Calcineurin-like phosphoesterase superfamily protein, from an unclassified Butyrivibrio; the sequence shown may be one domain of it.

Target, numbered sequentially from its first residue: MNYYTSDLHFECQEIFDRTNRPFKDLDEMKDVIIRNINETVSPNDTLYILGDIACADYDPTIELKEMNCAKVLIKGNHDARWMHHRHFRHQFEEIHSIKAVRENDTKIVLCHYPLAEWDGYWKGYWHFYGHIHNSTEGASLIMSKIKRTVNVGVDVNEFKPKTAAELMNIRKD

Starting nanobody, numbered the same way: DVQLQESGGGLVQAGGSLRLSCAASGSTFPIVFAGWWRQAPGKEREFVARISSSGVTKLADSVKGRFTISIDSAENTLALQMNRLKPEDTAVYYCFAYFNGLYWGQGTQVTVSS

Folding the sequences together gives this model.
């Protein structure tokens, strides 16, 4: 089973405050997010993280090791620093900037950034993205008008990883 | 400390078979899941196969139908049976295993000649 999440932002006070994350502090947020992952995603499954795991200057390798599942990274703008570190890279089964995955009878194009068009757009393929958190303006408004696009960020998914079926059901329009 | 030791690599003709093995030592925990990566010269590392301790598998599309992964959780060993080998399967093969953290080996060379 594939599960999707993004924008965990461990140790990032600015994001915590700006997105109004409903936790006591950064440590509680980290504990809840990791617990949600471990309660939802099994060792038989794959967790796709669409980037921005932690603050750009914080190495999240310890937190990644605590997630008891196979992981695939779709790189976000906060992850770039750690690409030079073997111990970080080796937490992931695969690392990509953009990737298409097969789910049921369709494909999903995964990218950290919201895309207005993607490979297979005209074939009815889906697009999963992060980056914009719980914003209601700018790119978020544009994406609301584009069919078969889903925000997988924790800020709009109860801080839990979701299956493609769950995410597609959220975006019925 | 946990150590993973690969074996079974070598030179084989196209269409041939090889069996890779990976033995884990130094862990007090059973393997939760394990698998194989490979890296060809000048290419990025690519996923090959994974198996959980319950026997659930995932294989890369490029090897489905040709490769079989298996695990002996009691012996902390895993194997990759590679059949109908092609020159594009030439790479260094690395095993990885999750116990209470993720560990990986030093790799074994597989060379498939035409």
């Amino acid at each position: 089973m594939n599960y999707y999440t993004s924008d965990l932002h461990f140790e990032c006070q600015e994001i915590f405050d700006r997105t109004n994350r409903p936790f006591k502090d950064l440590d509680e947020m980290k504990d809840v997010i990791i617990r949600n992952i471990n309660e939802t995603v099994s060792p038989n499954d794959t967790l796709y993280i669409l980037g921005d795991i932690a603050c750009a200057d914080y190495d999240p390798t310890i937190e990644l090791k605590e997630m008891n599942c196979a992981k695939v990274l779709i790189k976000g703008n906060h992850d770039a620093r750690w690409m030079h570190h073997r111990h970080f890279r080796h937490q992931f089964e695969e690392i990509h900037s953009i990737k298409a995955v097969r789910e049921n009878d369709t494909k999903i194009v995964l990218c950290h950034y919201p895309l207005a068009e993607w490979d297979g757009y005209w074939k009815g393929y889906w697009h999963f993205y992060g980056h914009i958190h719980n914003s209601t303006e700018g790119a978020s408004l544009i994406m609301s008008k584009i069919k078969r696009t889903v925000n997988v960020g924790v800020d709009v998914n109860e801080f839990k990883p979701k299956t493609a079926a769950e995410l597609m059901n959220i975006r019925k329009d | 400390d946990v150590q993973l030791q690969e074996s079974g690599g070598g030179l084989v003709q196209a269409g041939g078979s090889l069996r890779l093995s990976c033995a884990a030592s130094g862990s007090t925990f059973p393997i939760v899941f394990a698998g194989w990566w490979r890296q060809a010269p000048g290419k990025e590392r690519e996923f090959v196969a994974r198996i959980s301790s319950s026997g659930v598998t995932k294989l890369a599309d490029s090897v489905k139908g040709r490769f079989t992964i298996s695990i002996d959780s009691a012996e902390n060993t895993l194997a990759l049976q590679m059949n109908r080998l092609k020159p594009e399967d030439t790479a260094v093969y690395y095993c990885f295993a999750y116990f209470n953290g993720l560990y990986w080996g030093q790799g074994t060379q597989v060379t498939v000649s035409s």

Nobody has measured how tightly any of these designs bind; the structures and the outcomes alike are computed.

## Design 1: V56Q

What happens when a small greasy side chain in the second binding loop, CDR2, becomes a longer polar one? The binder's Val56 rests against Asn44, a loop residue of the target. The substitution V56Q puts glutamine there.

Prediction: binding is strongly reduced, and the incumbent keeps Val56. The model finds no reliable placement for this design, so new contacts cannot be read. A plausible reason is size: glutamine is longer than valine and may not be accommodated as easily beside Asn44.

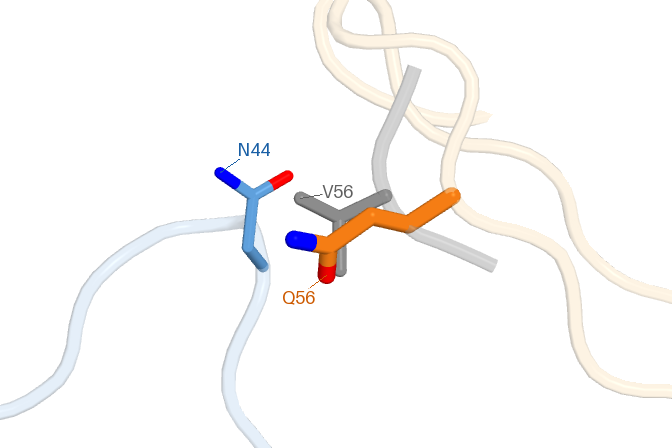
V56Q in close-up beside target residue Asn44, with the old side chain gray, the new one orange and the target blue. These views use one predicted model apiece and draw its polar contacts as dashes; the description keeps to bonds found in a majority of the models.

## Design 2: F96L/Y98I

Two aromatic residues in the third loop, CDR3, become aliphatic together. The binder's Phe96 has no steady contact with the target. Tyr98 does: it hydrogen-bonds to the backbone of the target's Lys65 and to Asn68, and also lies against Asn68. How much does the interface depend on this pair?

Prediction: the design ranks far worse, and both aromatics stay. The modelled complex is too uncertain to show what Leu96 and Ile98 would touch. Isoleucine has no polar group in its side chain to replace tyrosine's hydrogen bonds, which may matter here. Still, the two substitutions arrive together, so neither can be blamed alone.

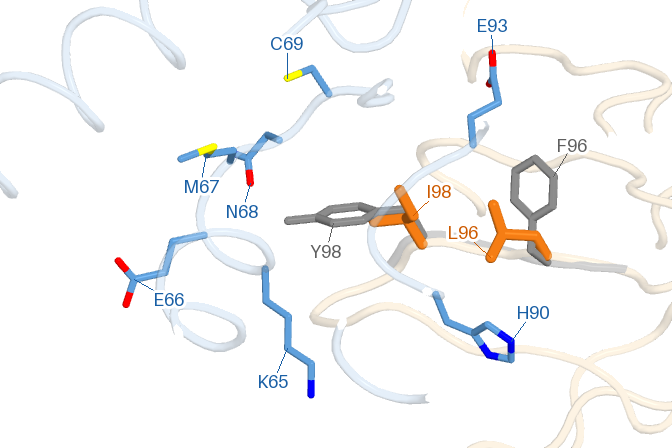
F96L/Y98I laid onto the earlier design's pose, near target residues Lys65, Asn68 and His90.

## Design 3: V32I/R50T

Now one substitution falls in the first loop, CDR1, and one in CDR2. The binder's Val32 sits against the target's Pro43. Arg50 does more: it hydrogen-bonds to Thr46, lies along Ala70 and forms a salt bridge with Glu93 of the target. What do isoleucine at 32 and threonine at 50 do to the design?

Prediction: the modelled interface deteriorates, and the incumbent is unchanged. No trustworthy pose emerges for either new side chain. Threonine is short and uncharged, so it cannot form a salt bridge with Glu93. That is a likely cost, though this pair does not separate it from any effect of V32I.

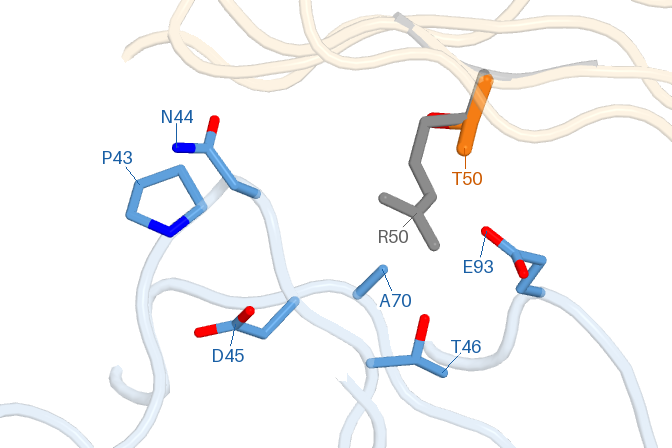
R50T, from the design V32I/R50T, laid onto the earlier pose near target residues Thr46, Ala70 and Glu93.

## Design 4: Y98F

Suppose the ring at position 98 in CDR3 stays and only its hydroxyl goes. In the incumbent, the binder's Tyr98 still has its hydrogen bonds to the backbone of Lys65 and to Asn68 on the target. Is the ring enough?

Prediction: binding is reduced by a wide margin, and Tyr98 stays. The model cannot place the new complex with confidence. Phenylalanine's side chain cannot form hydrogen bonds of the kind tyrosine makes, which probably hurts in this setting, where the neighboring position 102 is leucine.

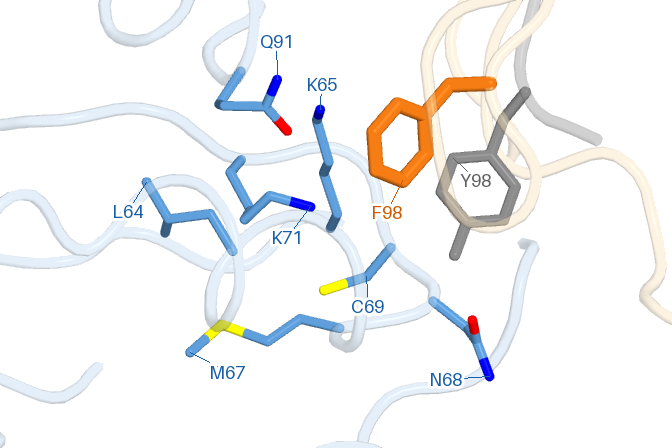
Y98F in close-up, with target residues Lys65, Asn68 and Gln91 nearby.

## Design 5: R50N

What if Arg50 changes by itself? This CDR2 residue of the binder still spans the target's Thr46, Ala70 and Glu93. R50N replaces it with asparagine, which is polar but shorter and neutral.

Prediction: the design ranks far worse, so Arg50 remains. Once more the modelled pose is too unsure to list contacts. Here the substitution stands alone, so the drop belongs to position 50. Losing the positive charge that faces Glu93 is the likeliest explanation.

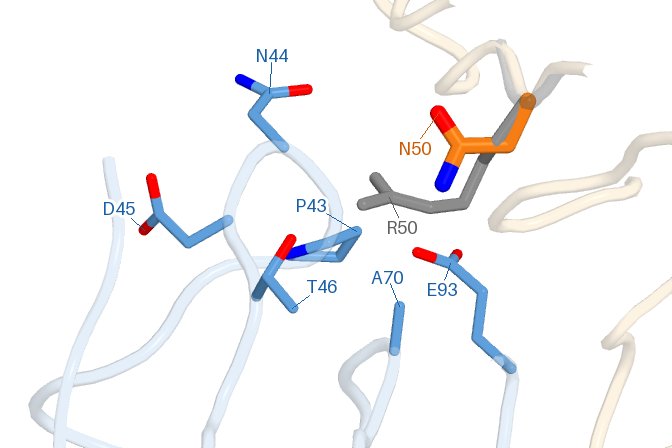
R50N laid onto the earlier design's pose, near target residues Thr46, Ala70 and Glu93.

## Design 6: L102F

Back to CDR3, where the binder's Leu102 lies against Gln91, a helix residue of the target. L102F exchanges a branched aliphatic side chain for an aromatic ring. Does the ring serve this surface better or worse?

Prediction: binding is improved, and Phe102 is carried forward in the new incumbent. The ring now rests on the target's His90 rather than Gln91, while the binder's Trp104 gains contact with Arg86. The larger, flat aromatic surface may suit this helix better than leucine does.

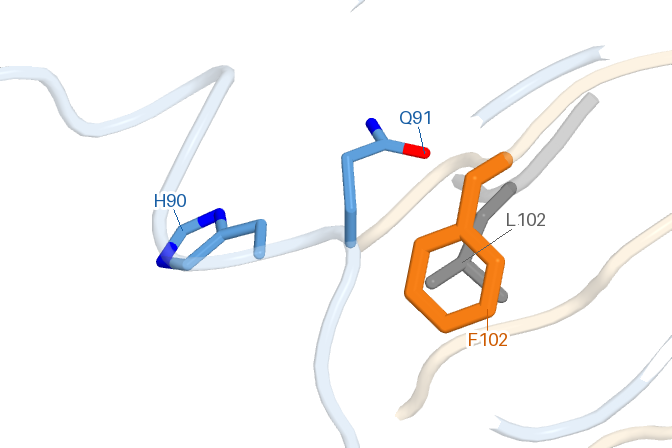
L102F in close-up, with target residues His90 and Gln91.

## Design 7: K58P

The binder's Lys58, in CDR2, forms a salt bridge with the target's Glu93, the same acid that Arg50 pairs with. Is one positive partner enough for Glu93? K58P tests a neutral, rigid residue in lysine's place.

Prediction: the design falls far behind the incumbent, which keeps Lys58. There is no dependable model of Pro58 at the interface. Proline carries no charge to offer Glu93, a probable part of the loss, although its rigidity could also disturb the loop.

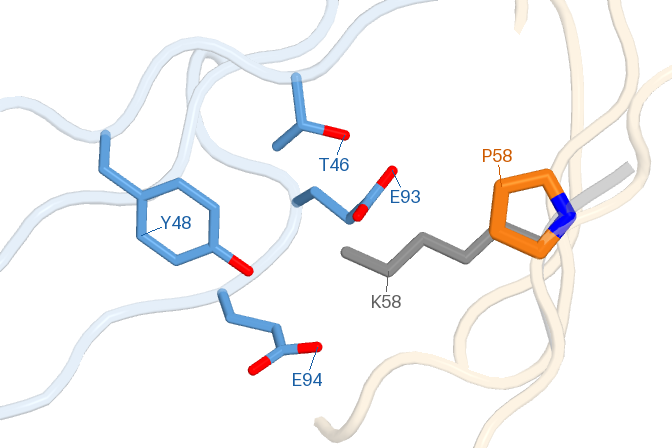
K58P laid onto the earlier design's pose, near target residues Tyr48, Glu93 and Glu94.

## Design 8: Y98F

The same substitution can be asked twice if its surroundings differ. The binder's Tyr98 has the same hydrogen bonds to Lys65 and Asn68 of the target as before, but its neighbor at 102 is now phenylalanine. What does Y98F do this time?

Prediction: binding is essentially unchanged, and the incumbent retains Tyr98. Phe98 only grazes the target's Lys65, Met67, Asn68, Lys71 and Gln91. Elsewhere the binder's Phe102 now meets Gln91, and Trp104 gives up Arg86. The aromatic ring at 102 may help offset the missing hydroxyl, since the same substitution fares much worse beside Leu102.

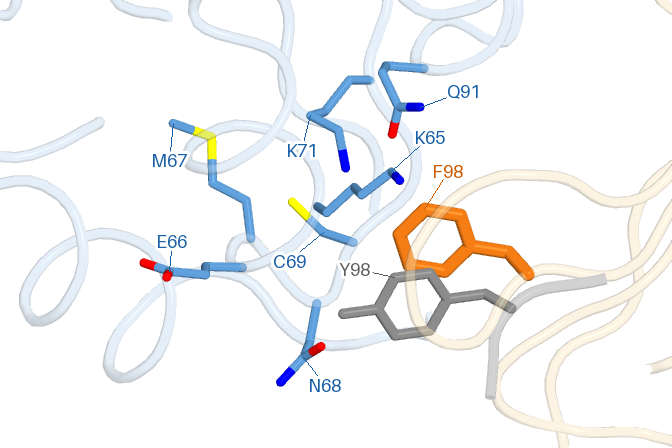
Y98F in the design carrying Phe102, with target residues Lys65, Asn68 and Gln91.

## Design 9: V32M/Y98F

Now Y98F comes with a partner in CDR1. The binder's Val32 touches the target's Pro43, and Tyr98 bonds to Lys65 and Asn68. V32M brings in a longer, flexible, greasy side chain. Does the pair differ from Y98F alone?

Prediction: the design ranks better, and both Met32 and Phe98 are carried forward. Met32 reaches Asn68 as well as Pro43 on the target, and Phe98 settles against Lys65 and Asn68. Arg50 gains a hydrogen bond to the backbone of Asp45, and Phe102 touches Gln91, while Phe47 loses Glu94 and Trp104 loses Arg86. Because Y98F alone leaves the prediction level, the gain probably depends on methionine's longer reach, at least alongside Phe98.

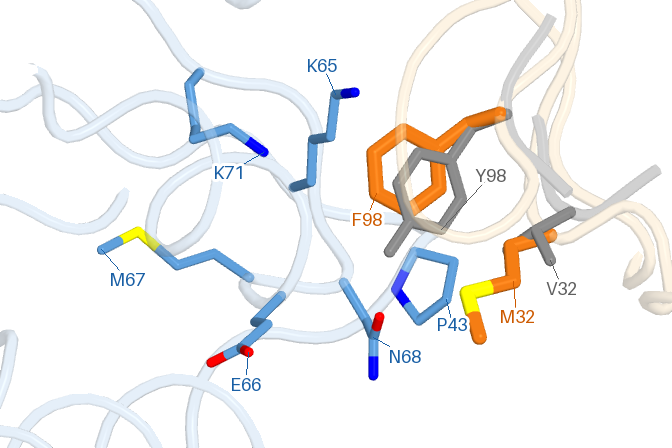
V32M/Y98F in close-up, with target residues Pro43, Lys65 and Asn68.

## Design 10: G101R

Glycine has no side chain to speak of. The binder's Gly101, in CDR3, merely brushes the target's Lys65 and Gln91. Is this spare room that a long arginine could use?

Prediction: binding is reduced sharply, and Gly101 stays. Arg101 makes only slight contact with Lys65. The binder's Trp37 gains a hydrogen bond to the backbone of Glu93, but Arg45 loses one to the backbone of Arg89. A bulky side chain may simply be unwelcome here, and arginine's positive charge has nothing to gain from Lys65.

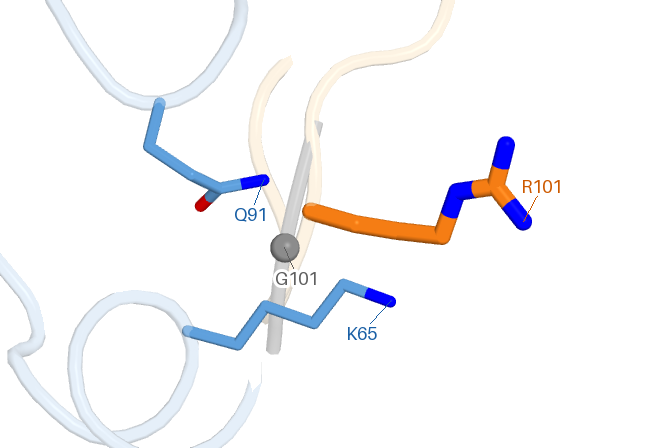
G101R in close-up, with target residues Lys65 and Gln91.

## Design 11: F33Y

What does one added hydroxyl do in a greasy spot? The binder's Phe33, in CDR1, sits against Pro43, Cys69 and Ala70 of the target. F33Y keeps the ring and adds the polar group.

Prediction: the modelled interface deteriorates badly, and Phe33 remains. The position of Tyr33 is not resolved with any certainty. The likely problem is polarity, since the hydroxyl enters largely nonpolar surroundings.

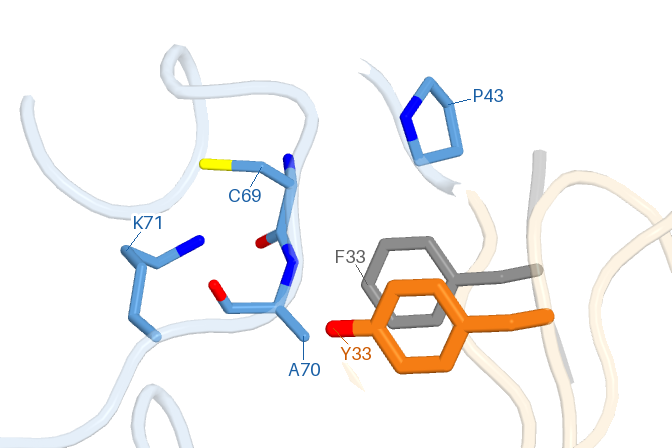
F33Y in close-up, with target residues Pro43, Cys69 and Ala70.

## Design 12: F33Y/F102Q

Here F33Y is joined by a substitution in CDR3. The binder's Phe33 contacts Pro43, Cys69 and Ala70, and Phe102 rests against Gln91 of the target. Could a glutamine at 102 change the picture for Tyr33?

Prediction: the design ranks far worse, leaving the incumbent as it is. Neither new side chain has a credible modelled position. F33Y is just as unfavorable alone, so this design reveals little about F102Q.

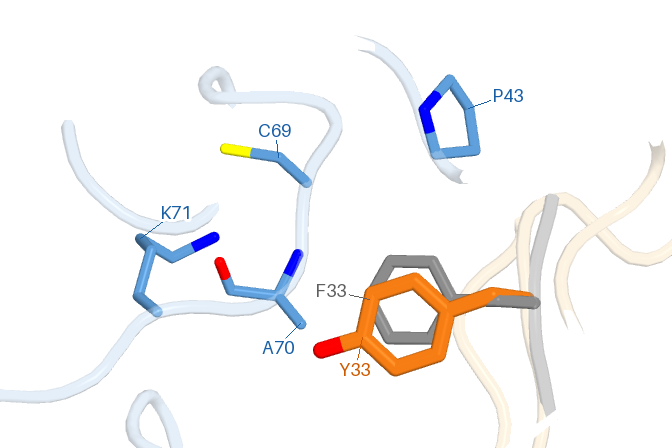
F33Y, from the design F33Y/F102Q, laid onto the earlier pose near target residues Pro43, Cys69 and Ala70.

## Design 13: G101Y

Would an aromatic side chain do at position 101 of the binder? Gly101 still only skims the target's Lys65 and Gln91. G101Y offers a large ring with no charge.

Prediction: the design ranks worse, and the glycine is retained. Tyr101 does gain firm contact with Lys65, but the binder's Arg50 loses its hydrogen bond to the backbone of Asp45. Added bulk at 101 may unsettle contacts elsewhere, so a new touch is no guarantee of a better prediction.

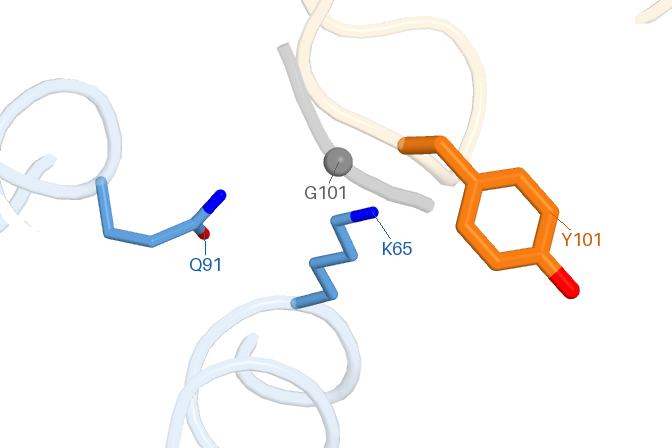
G101Y in close-up, with target residues Lys65 and Gln91.

## Design 14: F102Y

Phe102 of the binder lies against the target's Gln91. F102Y keeps the aromatic ring and adds a hydroxyl. At position 33 that same exchange is predicted to be costly; does it matter which neighbors the ring has?

Prediction: binding is improved, and Tyr102 is carried forward in the new incumbent. The ring still rests on Gln91, and the binder's Trp37 gains contact with Glu93. A polar group may be better tolerated near polar Gln91, although no new hydrogen bond appears.

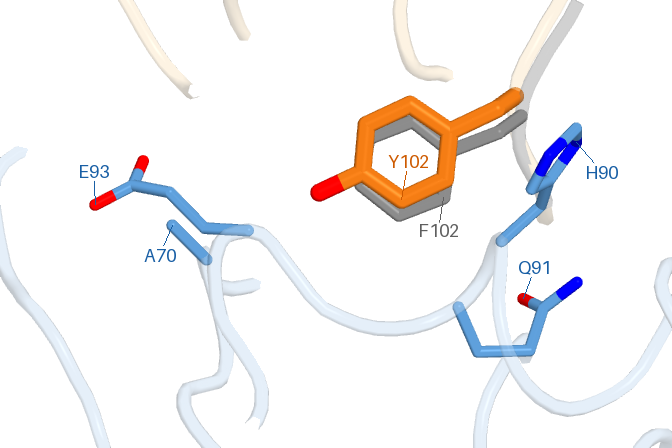
F102Y in close-up, with target residues His90, Gln91 and Glu93.

## Design 15: V56L

Val56 of the binder, in CDR2, still touches the target's Asn44. V56L stays greasy and adds a little size. Is more of the same an advantage?

Prediction: the modelled interface deteriorates, and Val56 stays. Leu56 touches Asn44 just as valine does, so the contacts do not explain the drop. Its larger size is one possible cause.

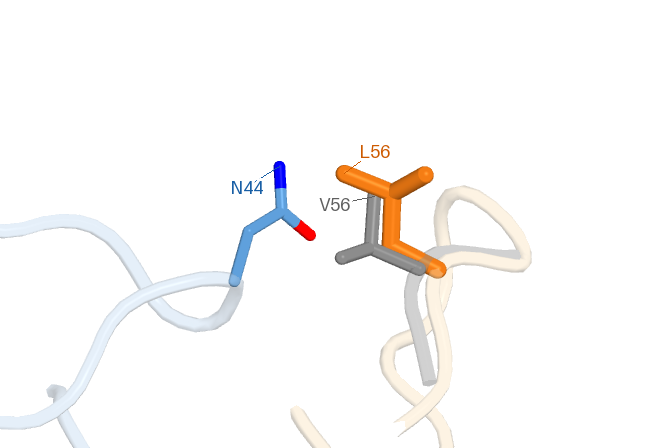
V56L in close-up, with target residue Asn44.

## Design 16: G101I

What of a greasy, branched side chain at position 101? In the incumbent, the binder's Gly101 brushes only Lys65 of the target. G101I fills the space with isoleucine.

Prediction: binding is greatly reduced, and Gly101 is kept. Ile101 sits firmly against Lys65, and the binder's Phe47 gains contact with Glu94. More contact accompanies a much poorer ranking, which again suggests that side-chain bulk is poorly suited to this position.

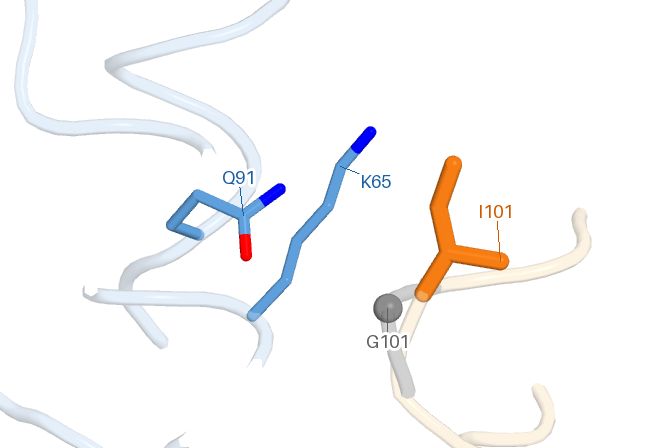
G101I in close-up, with target residues Lys65 and Gln91.

## Design 17: Y102Q

The binder's Tyr102 rests its ring on the target's Gln91. Y102Q gives up the ring for a polar chain. Can a hydrogen bond take the place of an aromatic surface?

Prediction: the design ranks far worse, and Tyr102 remains. Gln102 does hydrogen-bond to Gln91. The binder's Trp37 also gains His90, and its Glu44 forms a salt bridge with Arg89. Against that, Phe33 loses Ala70 and Trp104 loses His90. The loss of the aromatic ring is the likely cost, one the new polar contacts do not appear to repay.

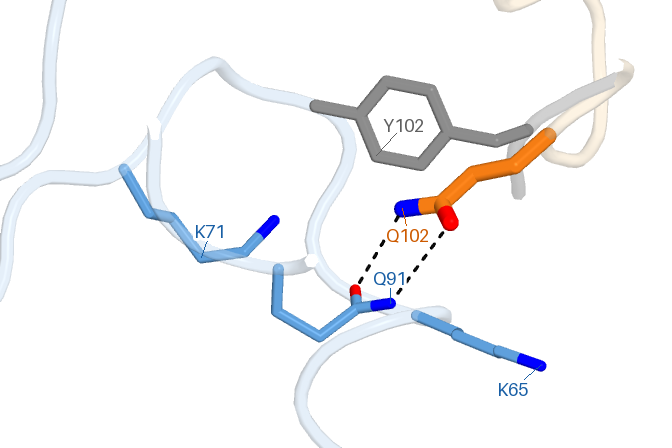
Y102Q in close-up, with the old binder laid onto the new pose near target residues Lys65, Lys71 and Gln91.

## The design that stands

The best design overall is the one that F102Y produces. It differs from the start by V32M, Y98F and L102Y, and it is predicted to rank far better.

Final nanobody: DVQLQESGGGLVQAGGSLRLSCAASGSTFPIMFAGWWRQAPGKEREFVARISSSGVTKLADSVKGRFTISIDSAENTLALQMNRLKPEDTAVYYCFAFFNGYYWGQGTQVTVSS

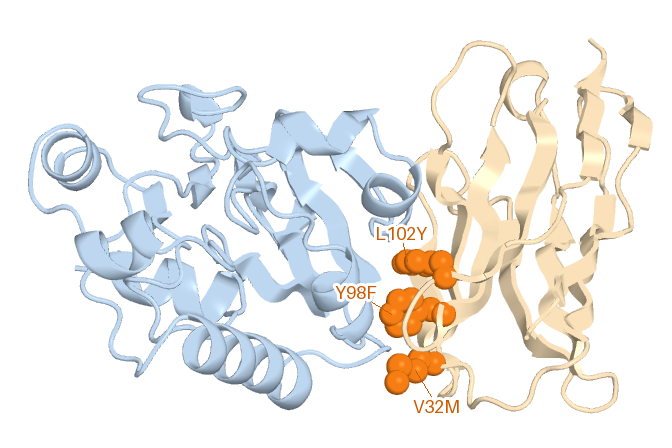
The whole final complex, target pale blue and binder pale orange, with the side chains that differ from the start as orange spheres.

## What this target wants from a binder

The predictions favor positive charge opposite the target's Glu93. Arg50 and Lys58 of the binder both pair with it, and replacing either is costly. For Lys58 only proline is tried, so lost charge and added rigidity cannot be separated.

They favor an aromatic side chain at 102, beside the target's His90 and Gln91: phenylalanine ranks above leucine, tyrosine above phenylalanine, and glutamine far below tyrosine. At 33, against Pro43, Cys69 and Ala70, they favor phenylalanine without the hydroxyl.

Near Asn44, valine at 56 is preferred to glutamine or leucine. At 101, glycine is preferred to arginine, tyrosine or isoleucine, even when the replacement gains contact with Lys65.

Positions 32 and 98 call for more caution. Methionine at 32 looks helpful beside Phe98 but is never tried without it. Phenylalanine at 98 is poor with Leu102 and acceptable with Phe102, so its value depends on its neighbor.

What to avoid, then, is neutralizing Arg50 or Lys58, adding polarity at 33, giving up the ring at 102, or adding bulk at 101. A new contact alone is weak evidence of a better design.